Researcher: The target is a ricin B lectin domain-containing protein from Cerrena zonata: MIGKLILQVALITASAYTAVARPTLPVPISGTYRILNIGSGLFLDDLESEQTMGAPVVVRALNRPLTLNQEWNLVVFNGQFSTLQSVSSFINTDGATGVILNPSGAAALSLTSAPSGIFICALSSAVGCLTSPLTSAAPVTFAPLAGGLDQTWSFELVG

The starting binder is a nanobody: QVKLQESGGGLVQPGGSLRLSCASSVPLSSLNTLGWYRQAPGKQRELVAGILPSGRLVYADSVKGRFTISRDDAKNTVFLQMNSLTTEDTAVYYCNANGFSGLEQLPYWGQGTQVTVSS

Backbone model:
């Protein structure tokens, strides 16, 4: 709470001094990550390690003990786009209107920096950016980029 | 065009061992992830074991401690050593790889090899 209020006060103060952009977090490199939504506090999850075409990708609380279905293999292609693959199933994410698992393909994603995390967007701006629900085990969706915390993700390196 | 070919399946008694091989038509270093899946009759295909690009090995809980995935880059071959087999391991085993085609990561599947564990 106080951190957000301090940031907003800093923005008001910065307008008095000609606004200075705060540094953004670096875009993650290829690797294996747990992917936390800042707004929901939930992790990107391949529920029950689904391998069926069209099964939705969800968010859930971090499992204890830790499980492979909450780990994601990120692959970055020459700084142009990225793909996400479930470590528990080796199935890539896909979908034009929702985020699904596709054993025959992979969605091209654009990762961009934000002050408190990373936006994960489809290459087509008409599809939008990965957006978390607040409810555990509920599907993630693509929605137009609004910059909220429900669209802000933290990539926590596993290895 | 990546081609994967499994071999080494067969009939084995409970408690026995088998080693599956998956030959790749391309160098394994040109692929991203390498995996073995299985599908029992009436069940969904499931990842059994995999190799991440980092070299990290991952296993399904049901096979951990009994199965070992490995690779031999000189032979362009991925292996699955299966020990302490039970009837629940009866399935068609598929080799899978994800790799690059142009600017896309694409999954490639083998045809499968049958493993039958029966007394």
């Amino acid at each position: 709470m106080i951190g957000k209020l301090i940031l907003q006060v800093a923005l008001i103060t910065a307008s008095a001094y000609t606004a200075v952009a705060r540094p953004t977090l670096p875009v993650p490199i290829s690797g294996t990550y747990r992917i936390l939504n800042i707004g929901s506090g939930l992790f990107l999850d391949d529920l029950e390690s689904e391998q069926t075409m069209g099964a939705p990708v969800v968010v859930r609380a971090l499992n204890r003990p830790l499980t492979l279905n909450q780990e994601w293999n990120l692959v970055v292609f020459n700084g142009q786009f990225s793909t996400l693959q479930s470590v528990s199933s080796f199935i890539n994410t896909d979908g034009a209107t929702g985020v699904i698992l596709n054993p025959s393909g992979a969605a091209a994603l654009s990762l961009t920096s934000a002050p408190s995390g990373i936006f994960i967007c489809a290459l087509s701006s008409a599809v939008g950016c990965l957006t978390s629900p607040l409810t555990s085990a509920a599907p993630v969706t693509f929605a137009p980029l609004a910059g909220g915390l429900d669209q802000t993700w933290s990539f926590e390196l596993v290895g | 065009q990546v081609k994967l070919q499994e071999s080494g399946g067969g009939l084995v008694q409970p408690g026995g061992s088998l080693r599956l091989s998956c030959a790749s038509s391309v160098p394994l270093s040109s692929l991203n992830t390498l995996g073995w899946y299985r599908q029992a009759p009436g069940k969904q295909r499931e990842l059994v074991a995999g190799i991440l690009p980092s070299g990290r090995l991952v296993y399904a809980d049901s096979v951990k401690g009994r199965f070992t995935i490995s690779r031999d880059d000189a032979k362009n071959t991925v292996f699955l050593q299966m020990n302490s087999l039970t009837t629940e391991d009866t399935a068609v085993y598929y080799c899978n790889a994800n790799g690059f085609s142009g600017l896309e990561q694409l999954p490639y599947w083998g045809q499968g090899t049958q493993v039958t564990v029966s007394s």

Where do they meet?

Modeller: Numbering each chain sequentially, the binder's CDR1 lies against target strand residues Asn73, Val75 and Gln85. CDR2 and the framework surround target loop residue Phe90, while CDR3 reaches target Phe77, Phe81 and Ser104. All structures and outcomes here are computed estimates that experiments would have to confirm.

Researcher: With that nanobody as the template, what about Thr33 to Tyr and Leu34 to Val in CDR1, plus Leu52 to Met in CDR2?

Modeller: The calculation strongly disfavors this variant and cannot place it reliably. Binder Thr33 had hydrogen-bonded to target Gln85 and, like Leu52, rested against target Phe90, which Leu34 only grazed. Tyrosine may crowd that spot, but the replacements cannot be judged separately.

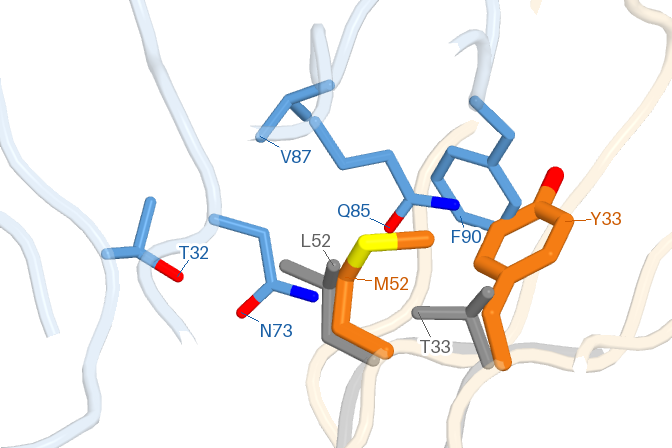
Leu52 to Met and Thr33 to Tyr, overlaid on the template's pose, with old side chains gray, new ones orange, and target residues including Gln85 and Phe90 blue. These views use one predicted model apiece and draw its polar contacts as dashes; the text counts only contacts that most of the models share.

Researcher: And Gln105 to Met, in CDR3?

Modeller: That is predicted to be helpful and enters the template. Glutamine only skimmed the surface, whereas methionine settles against target Val75, Thr83 and Asn92. Backbone hydrogen bonds also form from binder Met105 and Leu103 to target Ala106 and Ala108, respectively. A flexible, nonpolar chain probably suits the valine and threonine methyl groups better than an amide does.

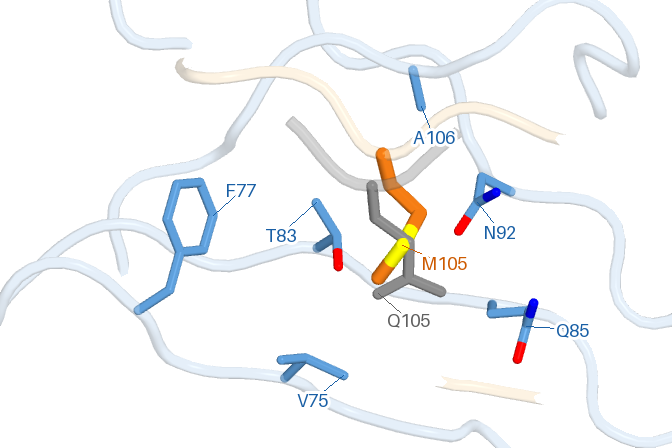
Gln105 to Met beside target Val75, Thr83 and Asn92.

Researcher: Leu34 to Ser, with Ile51 to Thr and Arg56 to Lys in CDR2?

Modeller: This variant is much less likely to bind, by the model, and its placement is uncertain. Binder Arg56 had formed a salt bridge with target Glu71, which lysine might reach less well. The other two hardly met the target, so making them polar may instead disturb the nanobody's core.

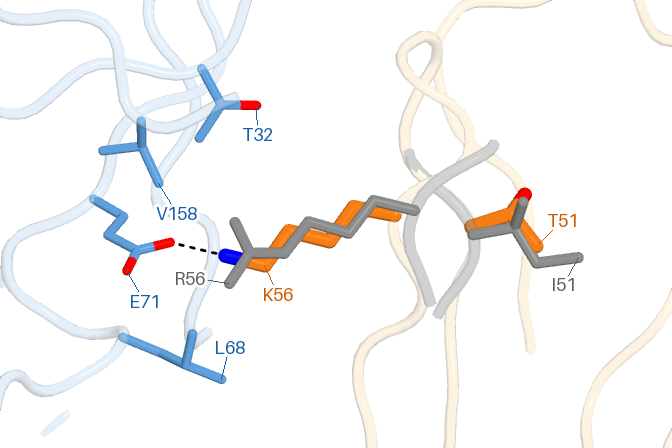
Arg56 to Lys and Ile51 to Thr, with target Leu68 and Glu71.

Researcher: What does Phe100 to Pro do in CDR3?

Modeller: It is predicted to be harmless, with no clear gain, so the template stays. Proline keeps the contact with target Phe77 but loses Val75. Binder Leu103 also leaves that phenylalanine, while the Gly102 backbone gains a hydrogen bond to target Asn78. Gains and losses may cancel.

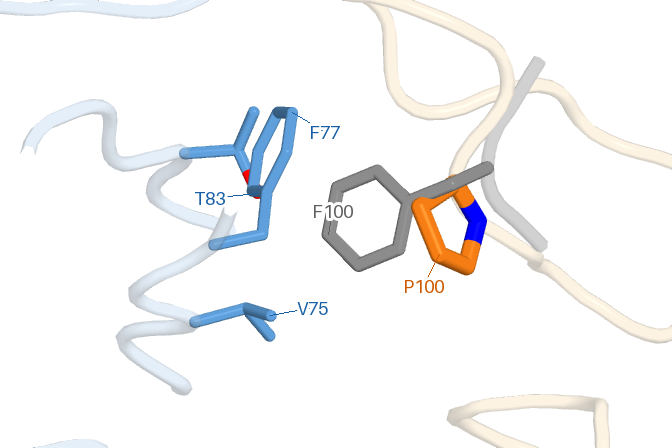
Phe100 to Pro beside target Val75 and Phe77.

Researcher: Ile51 to Met, with Asn98 to Glu and Pro107 to Val in CDR3?

Modeller: Far inferior by the score, with no dependable complex. Binder Pro107 had leaned on target Ser104, while Ile51 and Asn98 made only marginal contact. A partly buried charge at position 98 is one possible cost.

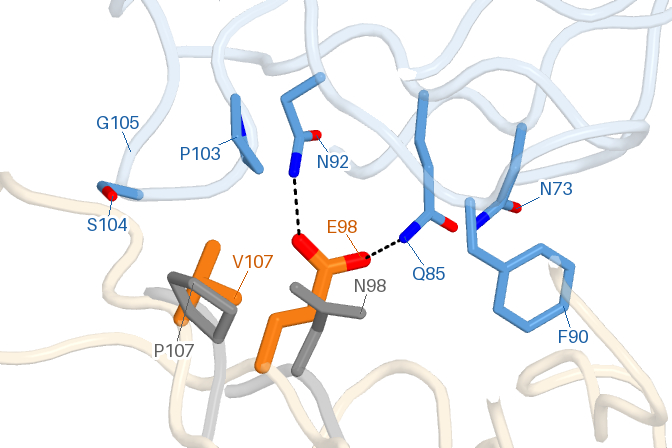
Pro107 to Val and Asn98 to Glu, with target Asn92 and Ser104.

Researcher: How about Arg56 to Gln, Asn98 to Gln and Phe100 to Ala?

Modeller: Together they are predicted to be very harmful, leaving the binding geometry unresolved. Neutral glutamine cannot keep Arg56's salt bridge to target Glu71, and alanine lacks the ring that covered target Val75 and Phe77. Either loss could matter, as could the longer amide at 98.

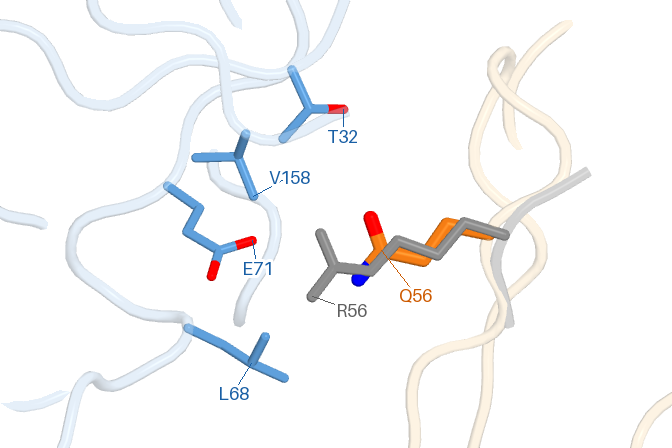
Arg56 to Gln, overlaid on the template's pose near target Glu71.

Researcher: Pro107 to Thr alone?

Modeller: It is disfavored by the calculation, so the template keeps proline. Threonine still lies against target Ser104 and adds a backbone hydrogen bond to it, while binder Tyr37 gains packing with target Ser89. These contacts don't explain the decline.

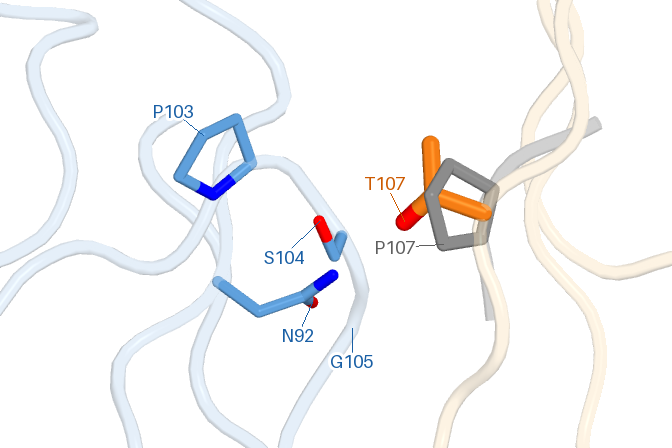
Pro107 to Thr beside target Ser104 and Gly105.

Researcher: Gly50 to Val in CDR2, with Phe100 to Asn and Gly102 to Asn in CDR3?

Modeller: By the model, binding becomes far less likely, and no trustworthy arrangement emerges. Asparagine puts a polar group where Phe100 met hydrophobic target Val75 and Phe77. The glycines, which brushed target Phe90 and Phe77, may have little room for side chains.

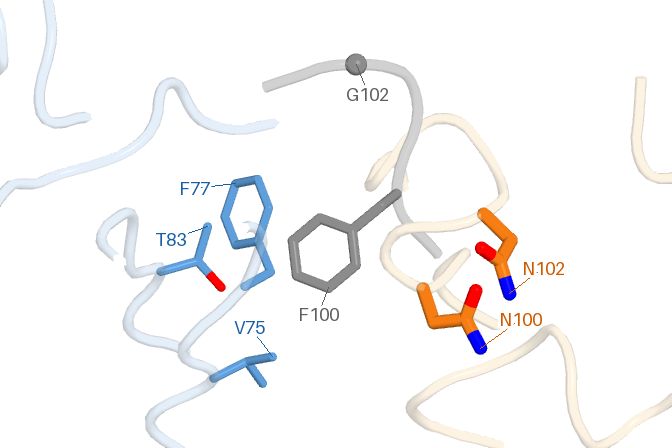
Phe100 to Asn and Gly102 to Asn, overlaid on the template's pose near target Val75 and Phe77.

Researcher: Leu106 to Val, in CDR3?

Modeller: The score is about level, and the template is unchanged. Leucine only grazed target Ser104 and Gly105, and valine grazes just the latter, suggesting that this side chain contributes little.

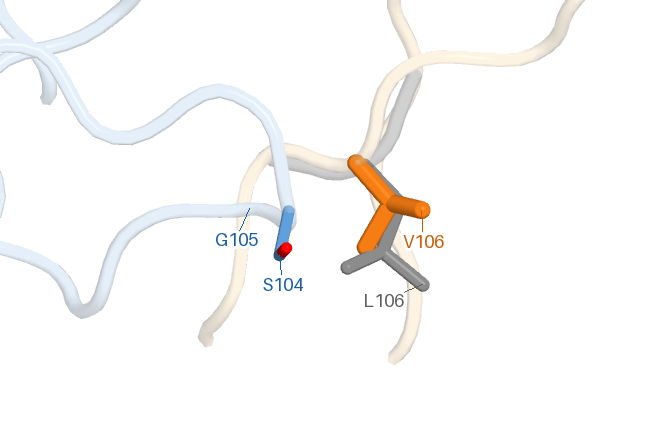
Leu106 to Val beside target Ser104 and Gly105.

Researcher: Val58 to Ile, in CDR2?

Modeller: The calculation neither favors nor disfavors it, so valine stays. The larger side chain trades target Phe90 for Leu68 and Val87, apparently an even exchange of hydrophobic contacts.

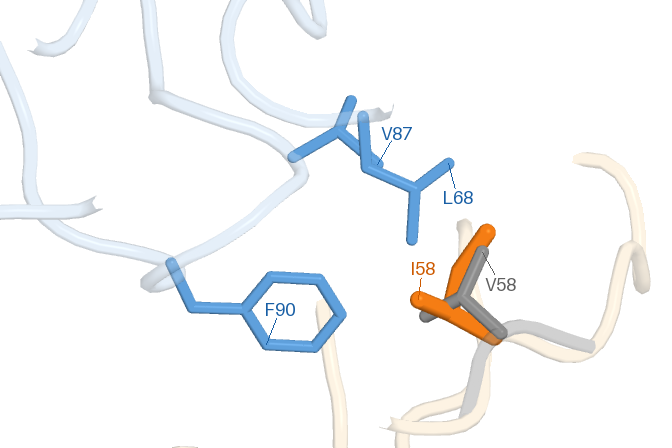
Val58 to Ile among target Leu68, Val87 and Phe90.

Researcher: What if Val58 to Ile, Phe100 to Pro and Pro107 to Thr come together?

Modeller: The combination is superior by the score and becomes the template. Binder Ile58 now reaches target Leu68 and Val87 without giving up Phe90. Pro100 rests on target Phe77, and the Gly102 backbone again bonds to target Asn78. Thr107 lies against target Pro103 and Ser104, hydrogen-bonding to the backbone of target Ser104 and Gly105; unlike proline, it can donate such bonds. No replacement helped alone, so they may depend on one another, perhaps through the shape of CDR3.

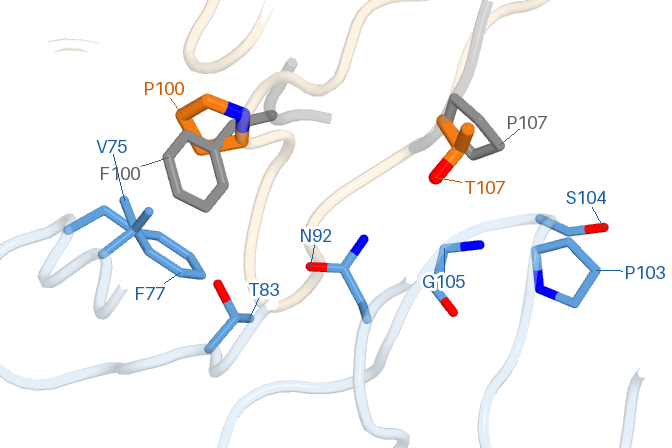
Pro107 to Thr and Phe100 to Pro, with target Phe77, Pro103 and Ser104.

Researcher: Gly50 to Asn and Arg56 to Lys, with Leu103 to Phe in CDR3?

Modeller: That set is heavily disfavored by the calculation, which finds no convincing fit. Binder Leu103 had nestled against target Phe81, and Gly50 sat near target Phe90, so larger residues may clash. Lysine could also weaken the pairing with target Glu71.

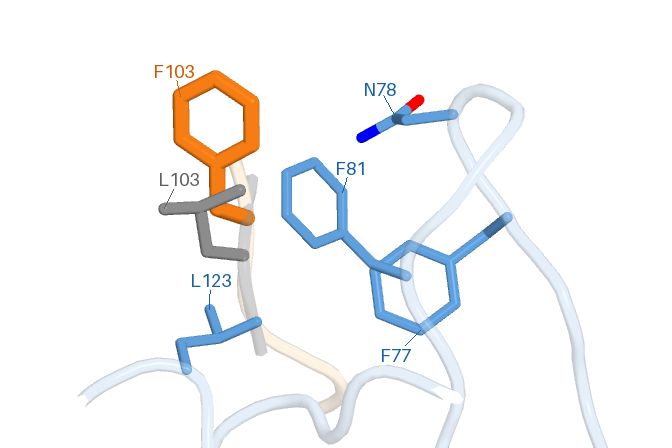
Leu103 to Phe, overlaid on the template's pose near target Phe81 and Leu123.

Researcher: Thr33 to Leu, with Leu103 to Asp and Glu104 to Phe in CDR3?

Modeller: These are predicted to be very harmful, and the new contacts cannot be trusted. Leucine lacks Thr33's hydroxyl for bonding to target Gln85, and aspartate would put charge against target Phe81. Binder Glu104 had little contact to lose.

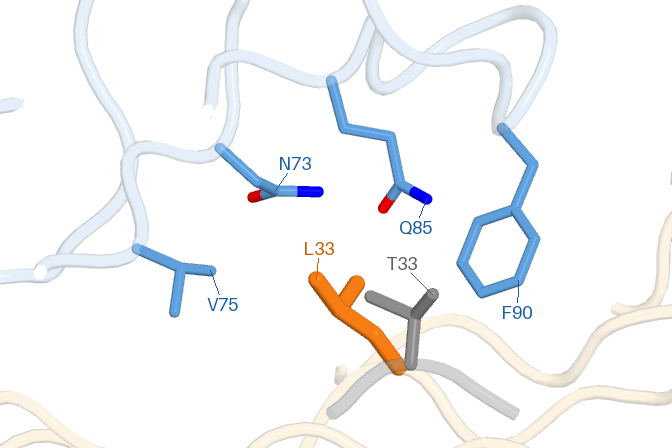
Thr33 to Leu beside target Gln85 and Phe90.

Researcher: Asn32 to Ile in CDR1, with Leu52 to Phe and Gly102 to Lys?

Modeller: The variant is far inferior by the score and has no clear docking position. Isoleucine cannot reproduce Asn32's hydrogen bond to target Asn73. Phenylalanine may overfill Leu52's place against target Val87 and Phe90, and lysine may distort the backbone that bonded to target Asn78.

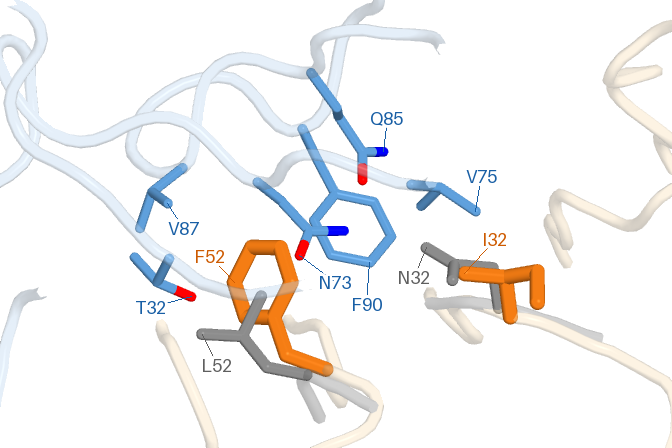
Leu52 to Phe and Asn32 to Ile, with target Asn73, Val87 and Phe90.

Researcher: Gly99 to Lys, Glu104 to Arg and Leu106 to Val, all in CDR3?

Modeller: This variant is more likely to bind, by the model, and becomes the template. Arg104 presses against target Ala106, which glutamate only brushed, and binder Thr107 gains a hydrogen bond to target Asn92. Position 99 still has no lasting contact, and 106 stays peripheral. The benefit may partly reflect loop shape, but no single replacement can take the credit.

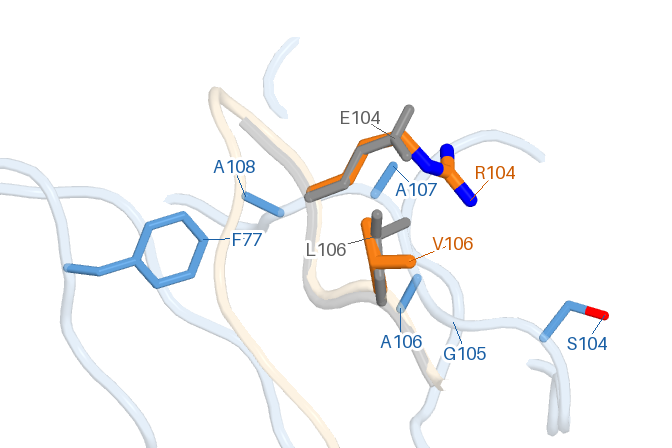
Glu104 to Arg and Leu106 to Val, with target Ser104 and Ala106.

Researcher: And the reversal, Thr107 to Pro?

Modeller: It is predicted to be harmful, so threonine stays. Proline touches target Ser104 and Gly105 but loses the hydrogen bonds to them and to Asn92. Binder Trp109 also loses its bond to target Pro103. Threonine's advantage seems to require this wider network, which it lacked when introduced alone.

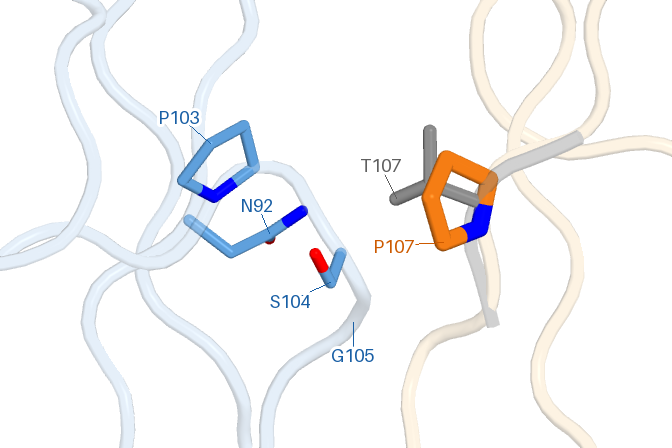
Thr107 to Pro beside target Asn92, Ser104 and Gly105.

Researcher: Met105 to Phe?

Modeller: The calculation strongly disfavors it. Phenylalanine keeps methionine's contacts with target Val75, Thr83, Asn92 and Ala106, but binder Asn98 and Thr107 both lose their hydrogen bonds to target Asn92. The rigid ring probably disturbs neighbours that methionine accommodates.

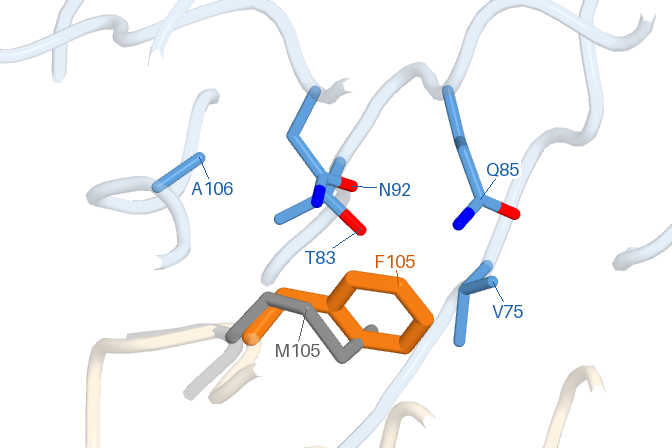
Met105 to Phe beside target Val75, Thr83 and Asn92.

Researcher: Which design comes out best overall?

Modeller: The last template, far superior to the start by the score: QVKLQESGGGLVQPGGSLRLSCASSVPLSSLNTLGWYRQAPGKQRELVAGILPSGRLIYADSVKGRFTISRDDAKNTVFLQMNSLTTEDTAVYYCNANKPSGLRMVTYWGQGTQVTVSS

It carries Val58 to Ile, Gly99 to Lys, Phe100 to Pro, Glu104 to Arg, Gln105 to Met, Leu106 to Val and Pro107 to Thr.

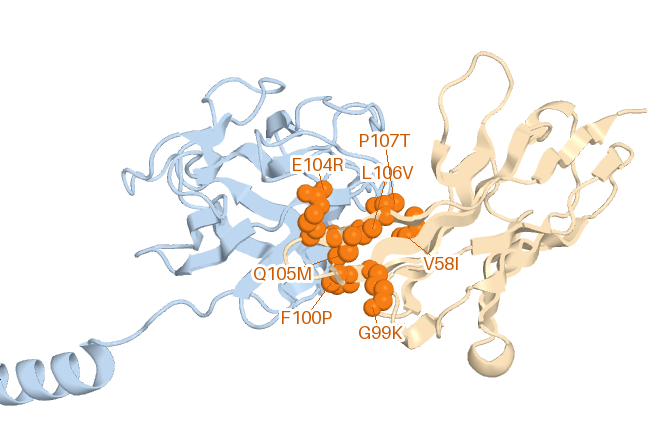
The final complex, with the target pale blue, the binder pale orange and the changed side chains as orange spheres.

Researcher: So what does this target want from a binder?

Modeller: The predictions favor a CDR3 that hydrogen-bonds along the target backbone from Pro103 to Ala108. At binder position 105 they prefer flexible, nonpolar methionine to either glutamine or phenylalanine. Threonine at 107 is favored in the company of Ile58 and Pro100, and Lys99, Arg104 and Val106 are supported as a group.

The favored design also keeps aliphatic Leu47, Leu52 and Ile58 around target Phe90, and Leu103 against target Phe81. Its polar Asn32, Thr33, Arg56 and Asn98 pair with target Asn73, Gln85, Glu71 and Asn92, respectively. The predictions argue against disrupting those pairs, enlarging binder Gly50 or Gly102, or putting charge on the hydrophobic patches, though those warnings rest mostly on variants with several replacements.